# Recognition of an acidic patch on a DUF4160 protein by a nanobody

A lone phenylalanine sits in a loop among glutamates and an aspartate, its aromatic ring set in a strongly acidic neighbourhood. It marks the site studied here, on a DUF4160 domain-containing protein from Alphaproteobacteria. All structures and binding outcomes below were predicted by computer, and none was measured.

Target sequence: MATEVDMDAPTLLTATEVQGQATYGMANLRSKTTGLPFVVFISQKAGARHDARVKVSDGPRVHQPDQMGSYQVRPFRHTDGPRLDPADEARLQAWADLNRDVLISYWNGQIEFTEDAIELLKPV

Starting nanobody, numbered sequentially along the chain: QVQLQESGGGLVQPGGSLRLSCAASGDVFNIRLMGWYRQSPGKQRELVATIFSSGKKLHVYSVKGRFTISRENAKNAWYLQMNSLKPEDTGVYYCHAGTRDYEYSWGQGTQVTVSS

Computed backbone of the complex, before any changes:
């Protein structure tokens, strides 16, 4: 089983290595934090021009960004990358809806530290 | 360690108001995050509102416009002003604090009952 989110973990997969863009870190969230049977990745906005998104993968190790499915938080919808099957998509939606305010606040920088975001998030 | 004590709970009619207070003691200069959670019977404890070291505030959607978190640094205290109370706001309200060392503490809880 994958470990809990580690703020001091090695560098997460970054957009720059694949897309040639500025790098940003993502926190990987496991079932203890989310209650979901797949890994959720969250980040702050940095330079992004879109609204809050979360990313998902089958496991904690992601070698390339296109291995992660991307979902917008408000309204909830798939935006890019591999799509979860419908049952898992419904689970992700339930979790994202439950935690909408925290996810948006972390994205927007109101929650500055990842540890605080994790503390404020609820599992489904 | 930080110790937290809530006060201000009670019985109130729908549409009424209450003001909850949280007093912190112990390692109070280490506090970075201040907040309120609530727990309704049969449900998990849920976030209500948080104020961060930056001064920014988060109110969950169900209480926006009705509840306001505030703090008084000189007293190591923070407050939850609850207006337009509804029966679904009934529960035990806990104050919550986070330190610079990412340690999180809870108060003992104060009962809020909204009933006609």

On the target, the loop from Gly109 to Phe113 joined two helices, one bearing Asp101, Val102 and Ser105, the other Glu115, Asp116, Glu119 and Leu120. The nanobody met this surface with all three CDR loops and part of its framework. Each variant was made from the incumbent, the best design so far, and compared with it. Mutations always refer to the nanobody.

## 1. Y104N

According to the model, Y104N probably impaired recognition of the target. Tyr104, in CDR3, had hydrogen-bonded to the backbone of target Glu115 and to Asp116 while resting against Glu119. Asparagine can also form hydrogen bonds, but it may have been too short to reach these partners. The variant had no reliable pose and was set aside.

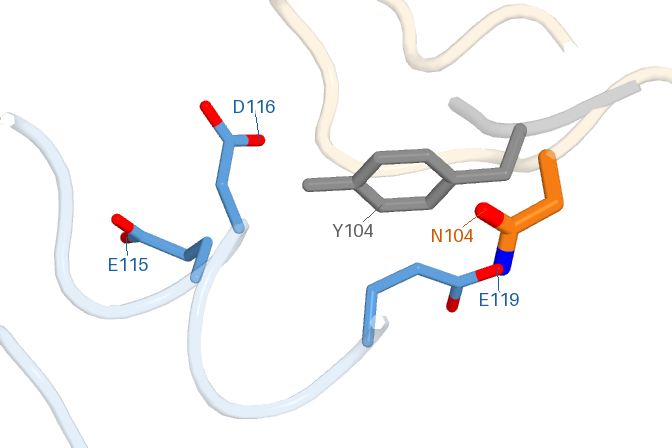
Y104N overlaid on the earlier pose, with the old side chain in gray, the new one in orange and target Glu115, Asp116 and Glu119 in blue. Only one of the repeated predictions is pictured each time, with dashes for its possible hydrogen bonds; a bond that most other predictions lack is treated as absent in the text.

## 2. R32W and H96K

Much weaker binding was computed for R32W with H96K. Arg32, in CDR1, had lain against target Phe113 and formed a salt bridge with Asp116, while His96, in CDR3, had hydrogen-bonded to target Glu119. Tryptophan removed one positive charge, and lysine put another in place of a compact ring. The complex could not be placed with confidence, and neither mutation could be blamed alone.

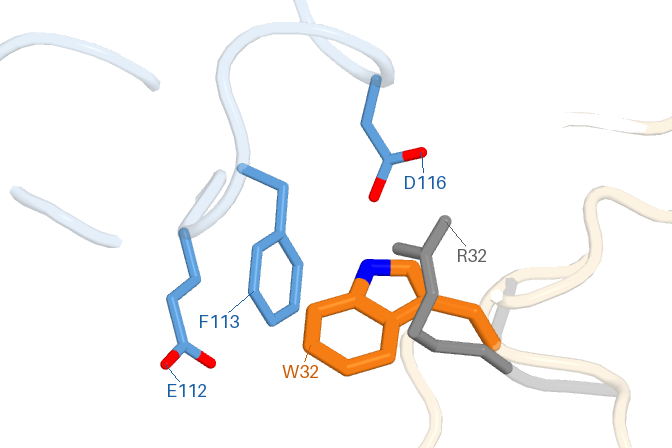
R32W overlaid on the earlier pose beside target Glu112, Phe113 and Asp116.

## 3. Y104V

The Y104V variant's affinity was estimated to be far below the incumbent's. Valine is short and branched, with no polar group to take over the tyrosine's hydrogen bonds to target Glu115 and Asp116. No dependable pose emerged, and reach and polarity both seemed to matter here.

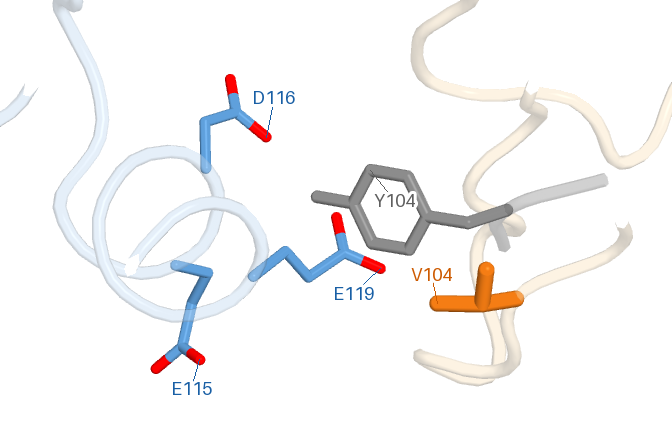
Y104V with target Glu115, Asp116 and Glu119.

## 4. Y104R

In the calculations, Y104R appeared to boost binding. Arginine gave up the tyrosine's bonds to target Glu115 and Asp116 and concentrated on Glu119, packing against it, hydrogen-bonding to its backbone and forming a salt bridge. A long, positive side chain plausibly suited this acidic helix.

Other nanobody contacts shifted too. Arg32 gained a salt bridge to target Glu119, Arg45 made a backbone hydrogen bond with target Lys122, and Val60 replaced Leu58 against target Asp101. Nanobody Arg32 and Tyr102 both left target Phe113. This variant became the incumbent.

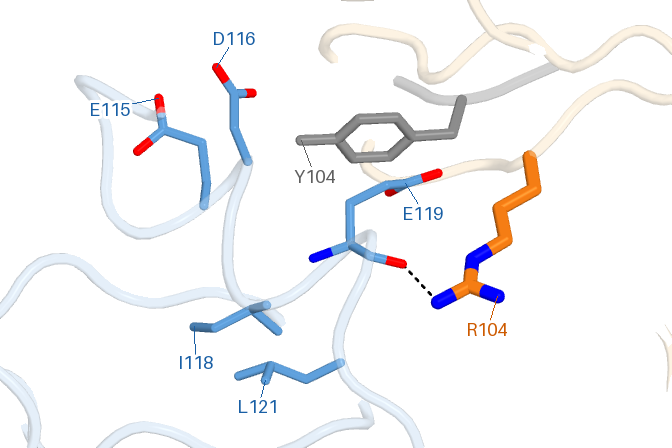
Y104R with target Glu115, Asp116, Ile118, Glu119 and Leu121.

## 5. R32H

The sequence containing R32H was predicted to bind far more loosely. Arg32 now lay along target Glu115 and bridged both Asp116 and Glu119. Histidine, shorter and mostly uncharged at neutral pH, probably could not serve this cluster of carboxylates, and the model settled on no convincing pose.

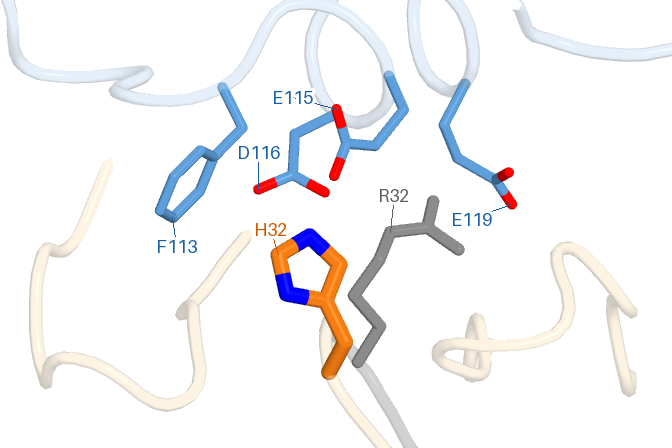
R32H overlaid on the earlier pose near target Phe113, Glu115, Asp116 and Glu119.

## 6. L33S and Y102R

The model suggested that L33S with Y102R severely impaired recognition. Leu33, in CDR1, had packed against target Asp116 and Glu119, and Tyr102, in CDR3, against target Pro10 and Glu115. Even acidic side chains offer methylene groups for nonpolar contact, which these mutations may have forfeited. The pose became uncertain despite the added positive charge, and the two effects could not be separated.

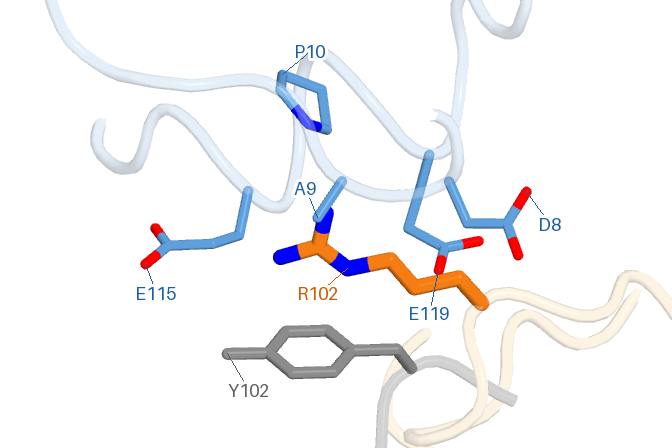
Y102R with target Asp8, Ala9, Pro10, Glu115 and Glu119.

## 7. L33K and F52K

For L33K with F52K, the computed result was much weaker binding, with no trustworthy pose. Leu33 had rested on the target's acidic helix, and Phe52, in CDR2, had covered target Ile111, Asp116 and Leu120. Burying a lysine against isoleucine and leucine is generally costly, which might explain the loss, although either mutation could have contributed.

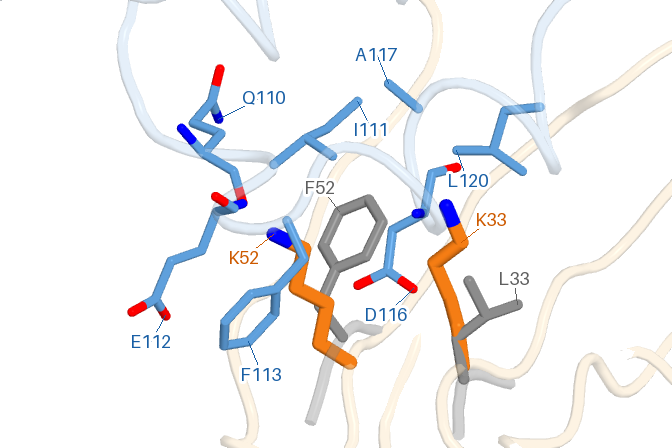
F52K and L33K overlaid on the earlier pose near target Gln110 to Phe113, Asp116, Ala117 and Leu120.

## 8. F52Y

The estimated affinity of the F52Y variant fell far below the incumbent's. Only a hydroxyl had been added, yet no credible pose remained. The phenylalanine's place against target Ile111 and Leu120 may have offered neither room nor a suitable partner for a polar tip.

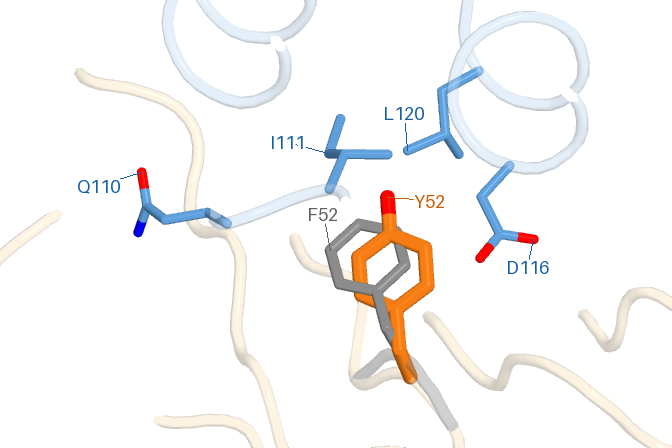
F52Y overlaid on the earlier pose with target Gln110, Ile111, Asp116 and Leu120.

## 9. H96Y and R104I

H96Y with R104I appeared to compromise predicted binding badly. Both original CDR3 residues had engaged target Glu119, the histidine through a hydrogen bond and the arginine through a salt bridge as well. Isoleucine could make neither interaction, and tyrosine demanded more space than histidine. The binding geometry was left unresolved, as was each mutation's share of the loss.

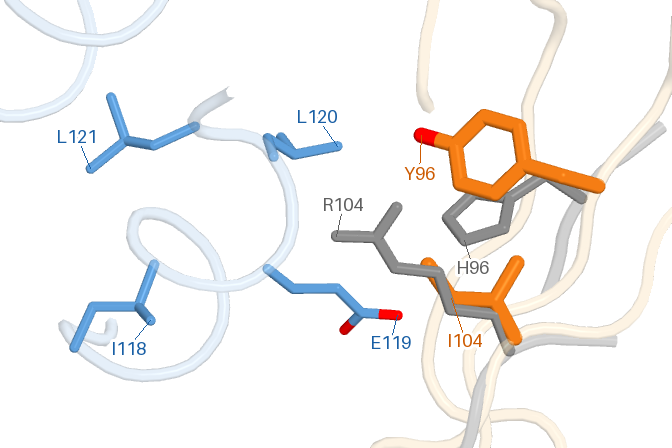
R104I and H96Y with target Ile118, Glu119, Leu120 and Leu121.

## 10. R104S

The nanobody carrying R104S was modelled as binding more loosely. Serine only grazed target Glu119, where arginine had packed and paired charges. Nanobody His96 also lost its hydrogen bond and packing with that glutamate, suggesting that the long residue at position 104 helped hold its neighbour in contact.

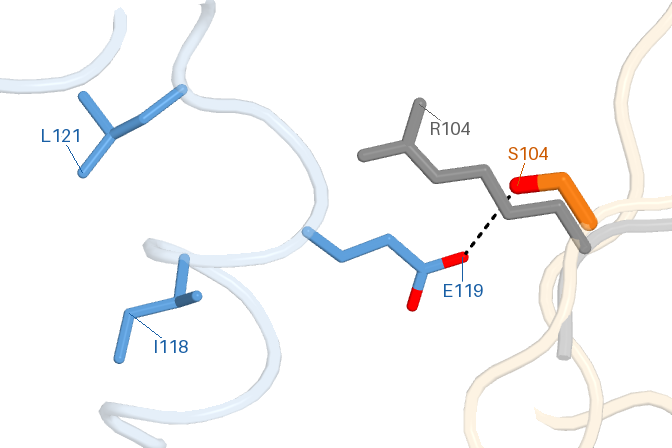
R104S with target Ile118, Glu119 and Leu121.

## 11. R32N and S54Y

By the model's account, R32N with S54Y greatly impaired recognition. Neutral asparagine could not reproduce the arginine's salt bridges to target Asp116 and Glu119. In CDR2, a bulky ring replaced a serine that had merely brushed target Glu112. No firm pose was found. Losing Arg32 was a plausible cause, given R32H, but the tyrosine's effect remained unknown.

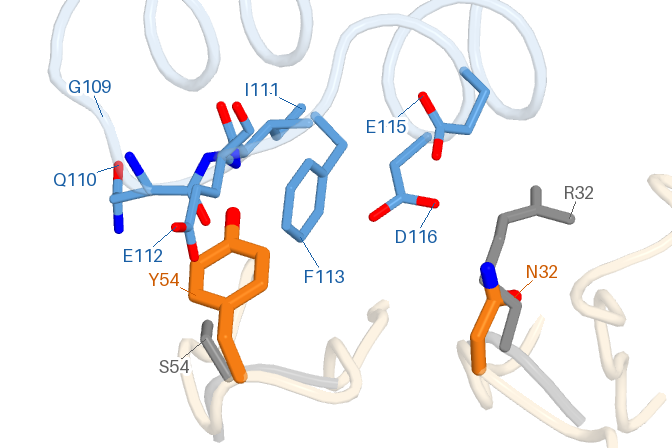
S54Y and R32N overlaid on the earlier pose near target Gly109 to Phe113, Glu115 and Asp116.

## 12. Y102G

Far weaker binding was computed for Y102G. Glycine removed the ring that had lain against target Pro10 and Glu115, and it may also have made CDR3 more flexible. The complex had no well-defined pose. With the earlier variant containing Y102R, this suggested that the aromatic surface was useful.

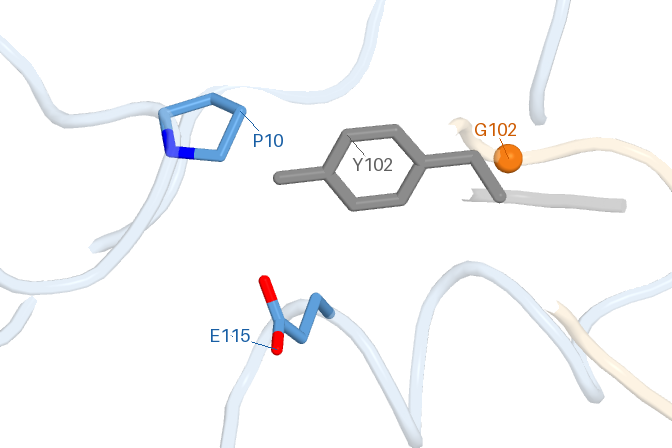
Y102G with target Pro10 and Glu115.

## 13. L58W

The L58W variant's affinity was estimated to be much lower than the incumbent's. Leu58, in CDR2, had packed against Ser105 on the target's other helix. The much larger indole may not have fitted there, although without a reliable pose any clash remained an inference.

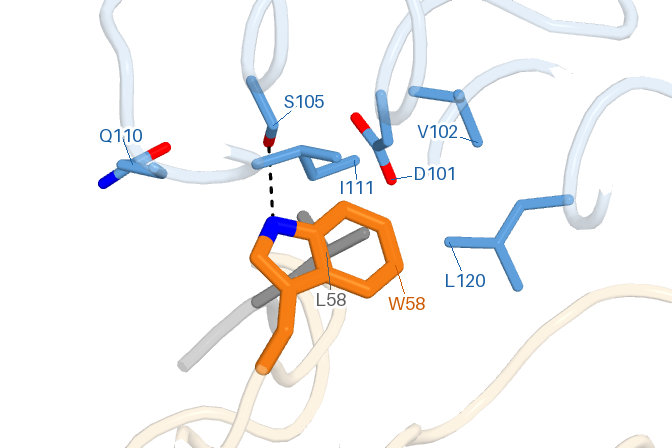
L58W with target Asp101, Val102, Ser105, Gln110, Ile111 and Leu120.

## 14. H96R

In the predictions, H96R appeared to compromise binding severely and left the pose in doubt. His96 had packed on target Glu119 and hydrogen-bonded to it. Arginine might seem a natural partner, but nanobody Arg32 and Arg104 already paired with that glutamate. Another long cation may have crowded or repelled them.

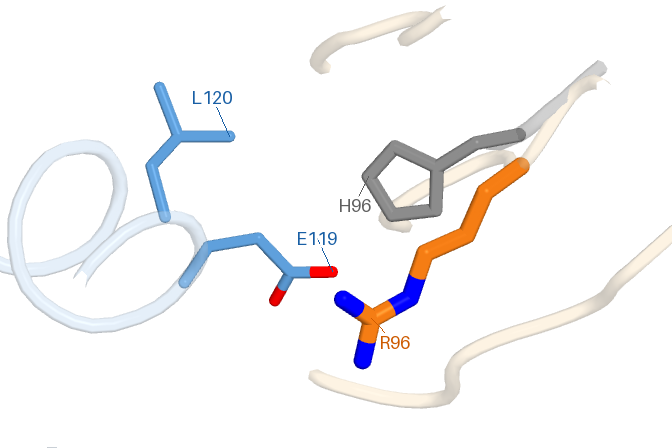
H96R overlaid on the earlier pose beside target Glu119 and Leu120.

## 15. S54T and K57T

The sequence containing S54T and K57T was predicted to bind more tightly. Where Ser54 had scarcely reached target Glu112, threonine packed against both Glu112 and Phe113. Position 57, also in CDR2, only skimmed target Gln110 before and after, while nanobody Leu58 gained contact with target Val102. The extra methyl at position 54 offered the most direct explanation, but the comparison did not isolate it. Both mutations were carried into the new incumbent.

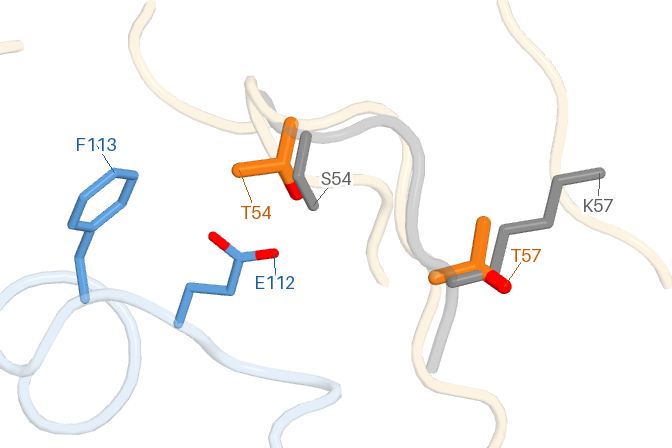
S54T and K57T with target Glu112 and Phe113.

## 16. G98A

According to the model, G98A probably enhanced recognition. Gly98, in CDR3, had hardly met target Glu119, whereas alanine packed against it. The methyl may have filled a small gap or steadied the loop. Nanobody Arg32 lost its salt bridge to Glu119, yet the variant prevailed and became the incumbent.

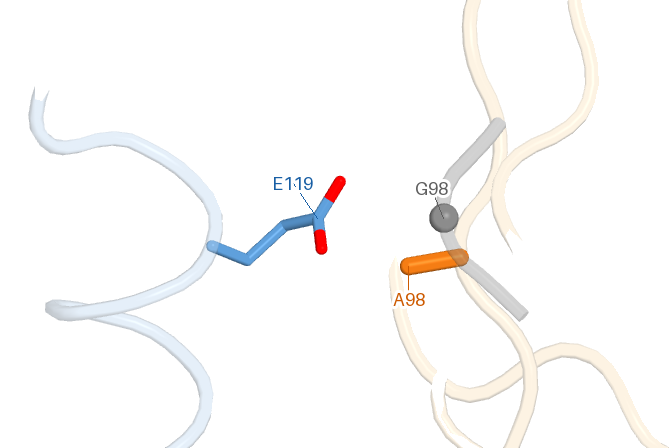
G98A with target Glu119.

## 17. T57K and A98G

Weaker binding was computed for T57K with A98G, which undid two earlier mutations. Position 57 stayed at the fringe of target Gln110, and glycine surrendered the packing against target Glu119. Nanobody Arg32 regained its bridge to Glu119 and nanobody Gln44 hydrogen-bonded to target Lys122, but these gains evidently did not compensate. The result agreed with a benefit from Ala98, without excluding one from Thr57.

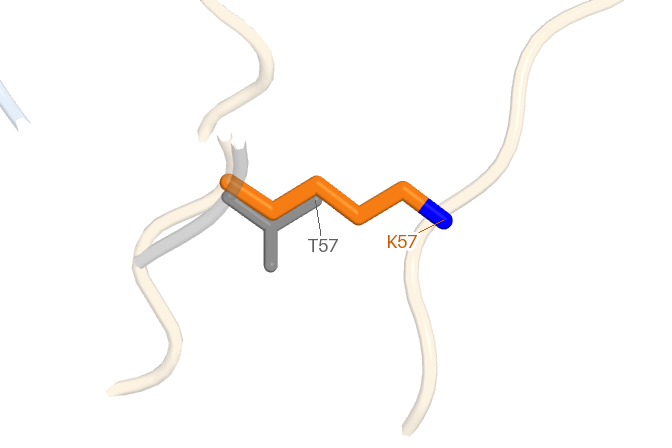
T57K, with no target residue near enough to be drawn.

## 18. T54S and L58F

The affinity of the variant with T54S and L58F was estimated to be far below the incumbent's. Serine kept no steady contact where threonine had packed on target Glu112 and Phe113, and nanobody Lys56 lost its packing on target Gln110 and Glu112. Phenylalanine retained the leucine's contacts with target Val102, Ser105 and Ile111 and added Asp101, while nanobody Arg32 again bridged to target Glu119. CDR2 seemed to have loosened from the target loop, though either mutation could have been responsible.

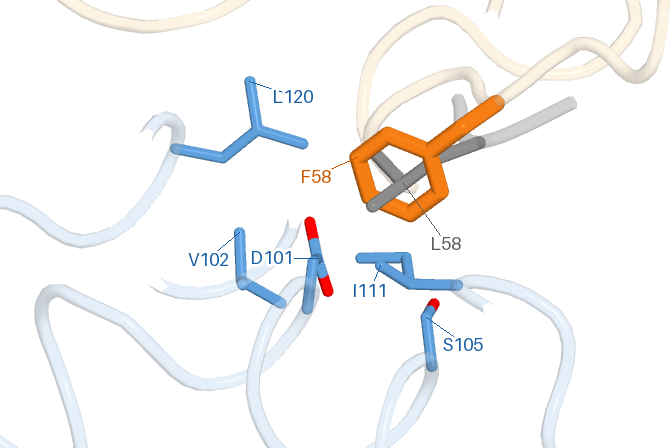
L58F with target Asp101, Val102, Ser105, Ile111 and Leu120.

## The resulting design

The best design was variant 16, which combined S54T, K57T, G98A and Y104R. Its interface was modelled with confidence, and its predicted binding was far better than that of the starting nanobody.

Final sequence: QVQLQESGGGLVQPGGSLRLSCAASGDVFNIRLMGWYRQSPGKQRELVATIFSTGKTLHVYSVKGRFTISRENAKNAWYLQMNSLKPEDTGVYYCHAATRDYERSWGQGTQVTVSS

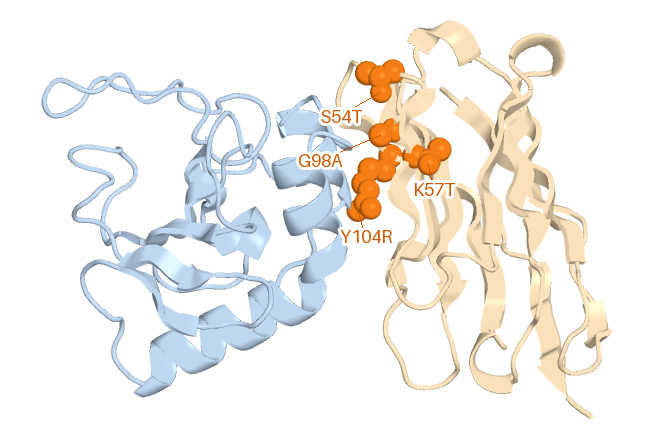
The whole final complex, with the target in pale blue, the nanobody in pale orange and the side chains that differ from the start as orange spheres.

## What this target asks of a binder

On the target's acidic helix, the predictions favored well-placed positive charge surrounded by close packing. Nanobody Arg32 paired with target Asp116, and Arg104 with target Glu119. That glutamate was also enclosed by the nanobody's compact hydrogen-bonding His96, small Ala98 and aliphatic Leu33, while the ring of nanobody Tyr102 covered target Glu115.

Elsewhere they favored a snug, largely nonpolar fit. Nanobody Phe52 lay over target Ile111 and Leu120, with Leu47 and Thr50 also meeting Leu120. Nanobody Leu58 fitted against target Val102, Ser105 and Ile111. Along the target loop, nanobody Thr54 packed on Glu112 and Phe113, and Lys56 formed a salt bridge with Glu112.

The predictions disfavored short side chains at nanobody position 104, replacement of Arg32, removal of the ring at 102, a polar group at 52, and larger residues at 58 or 96. Despite the site's acidity, extra positive charge paid off only at position 104, and the other gains came with small changes that accompanied closer packing.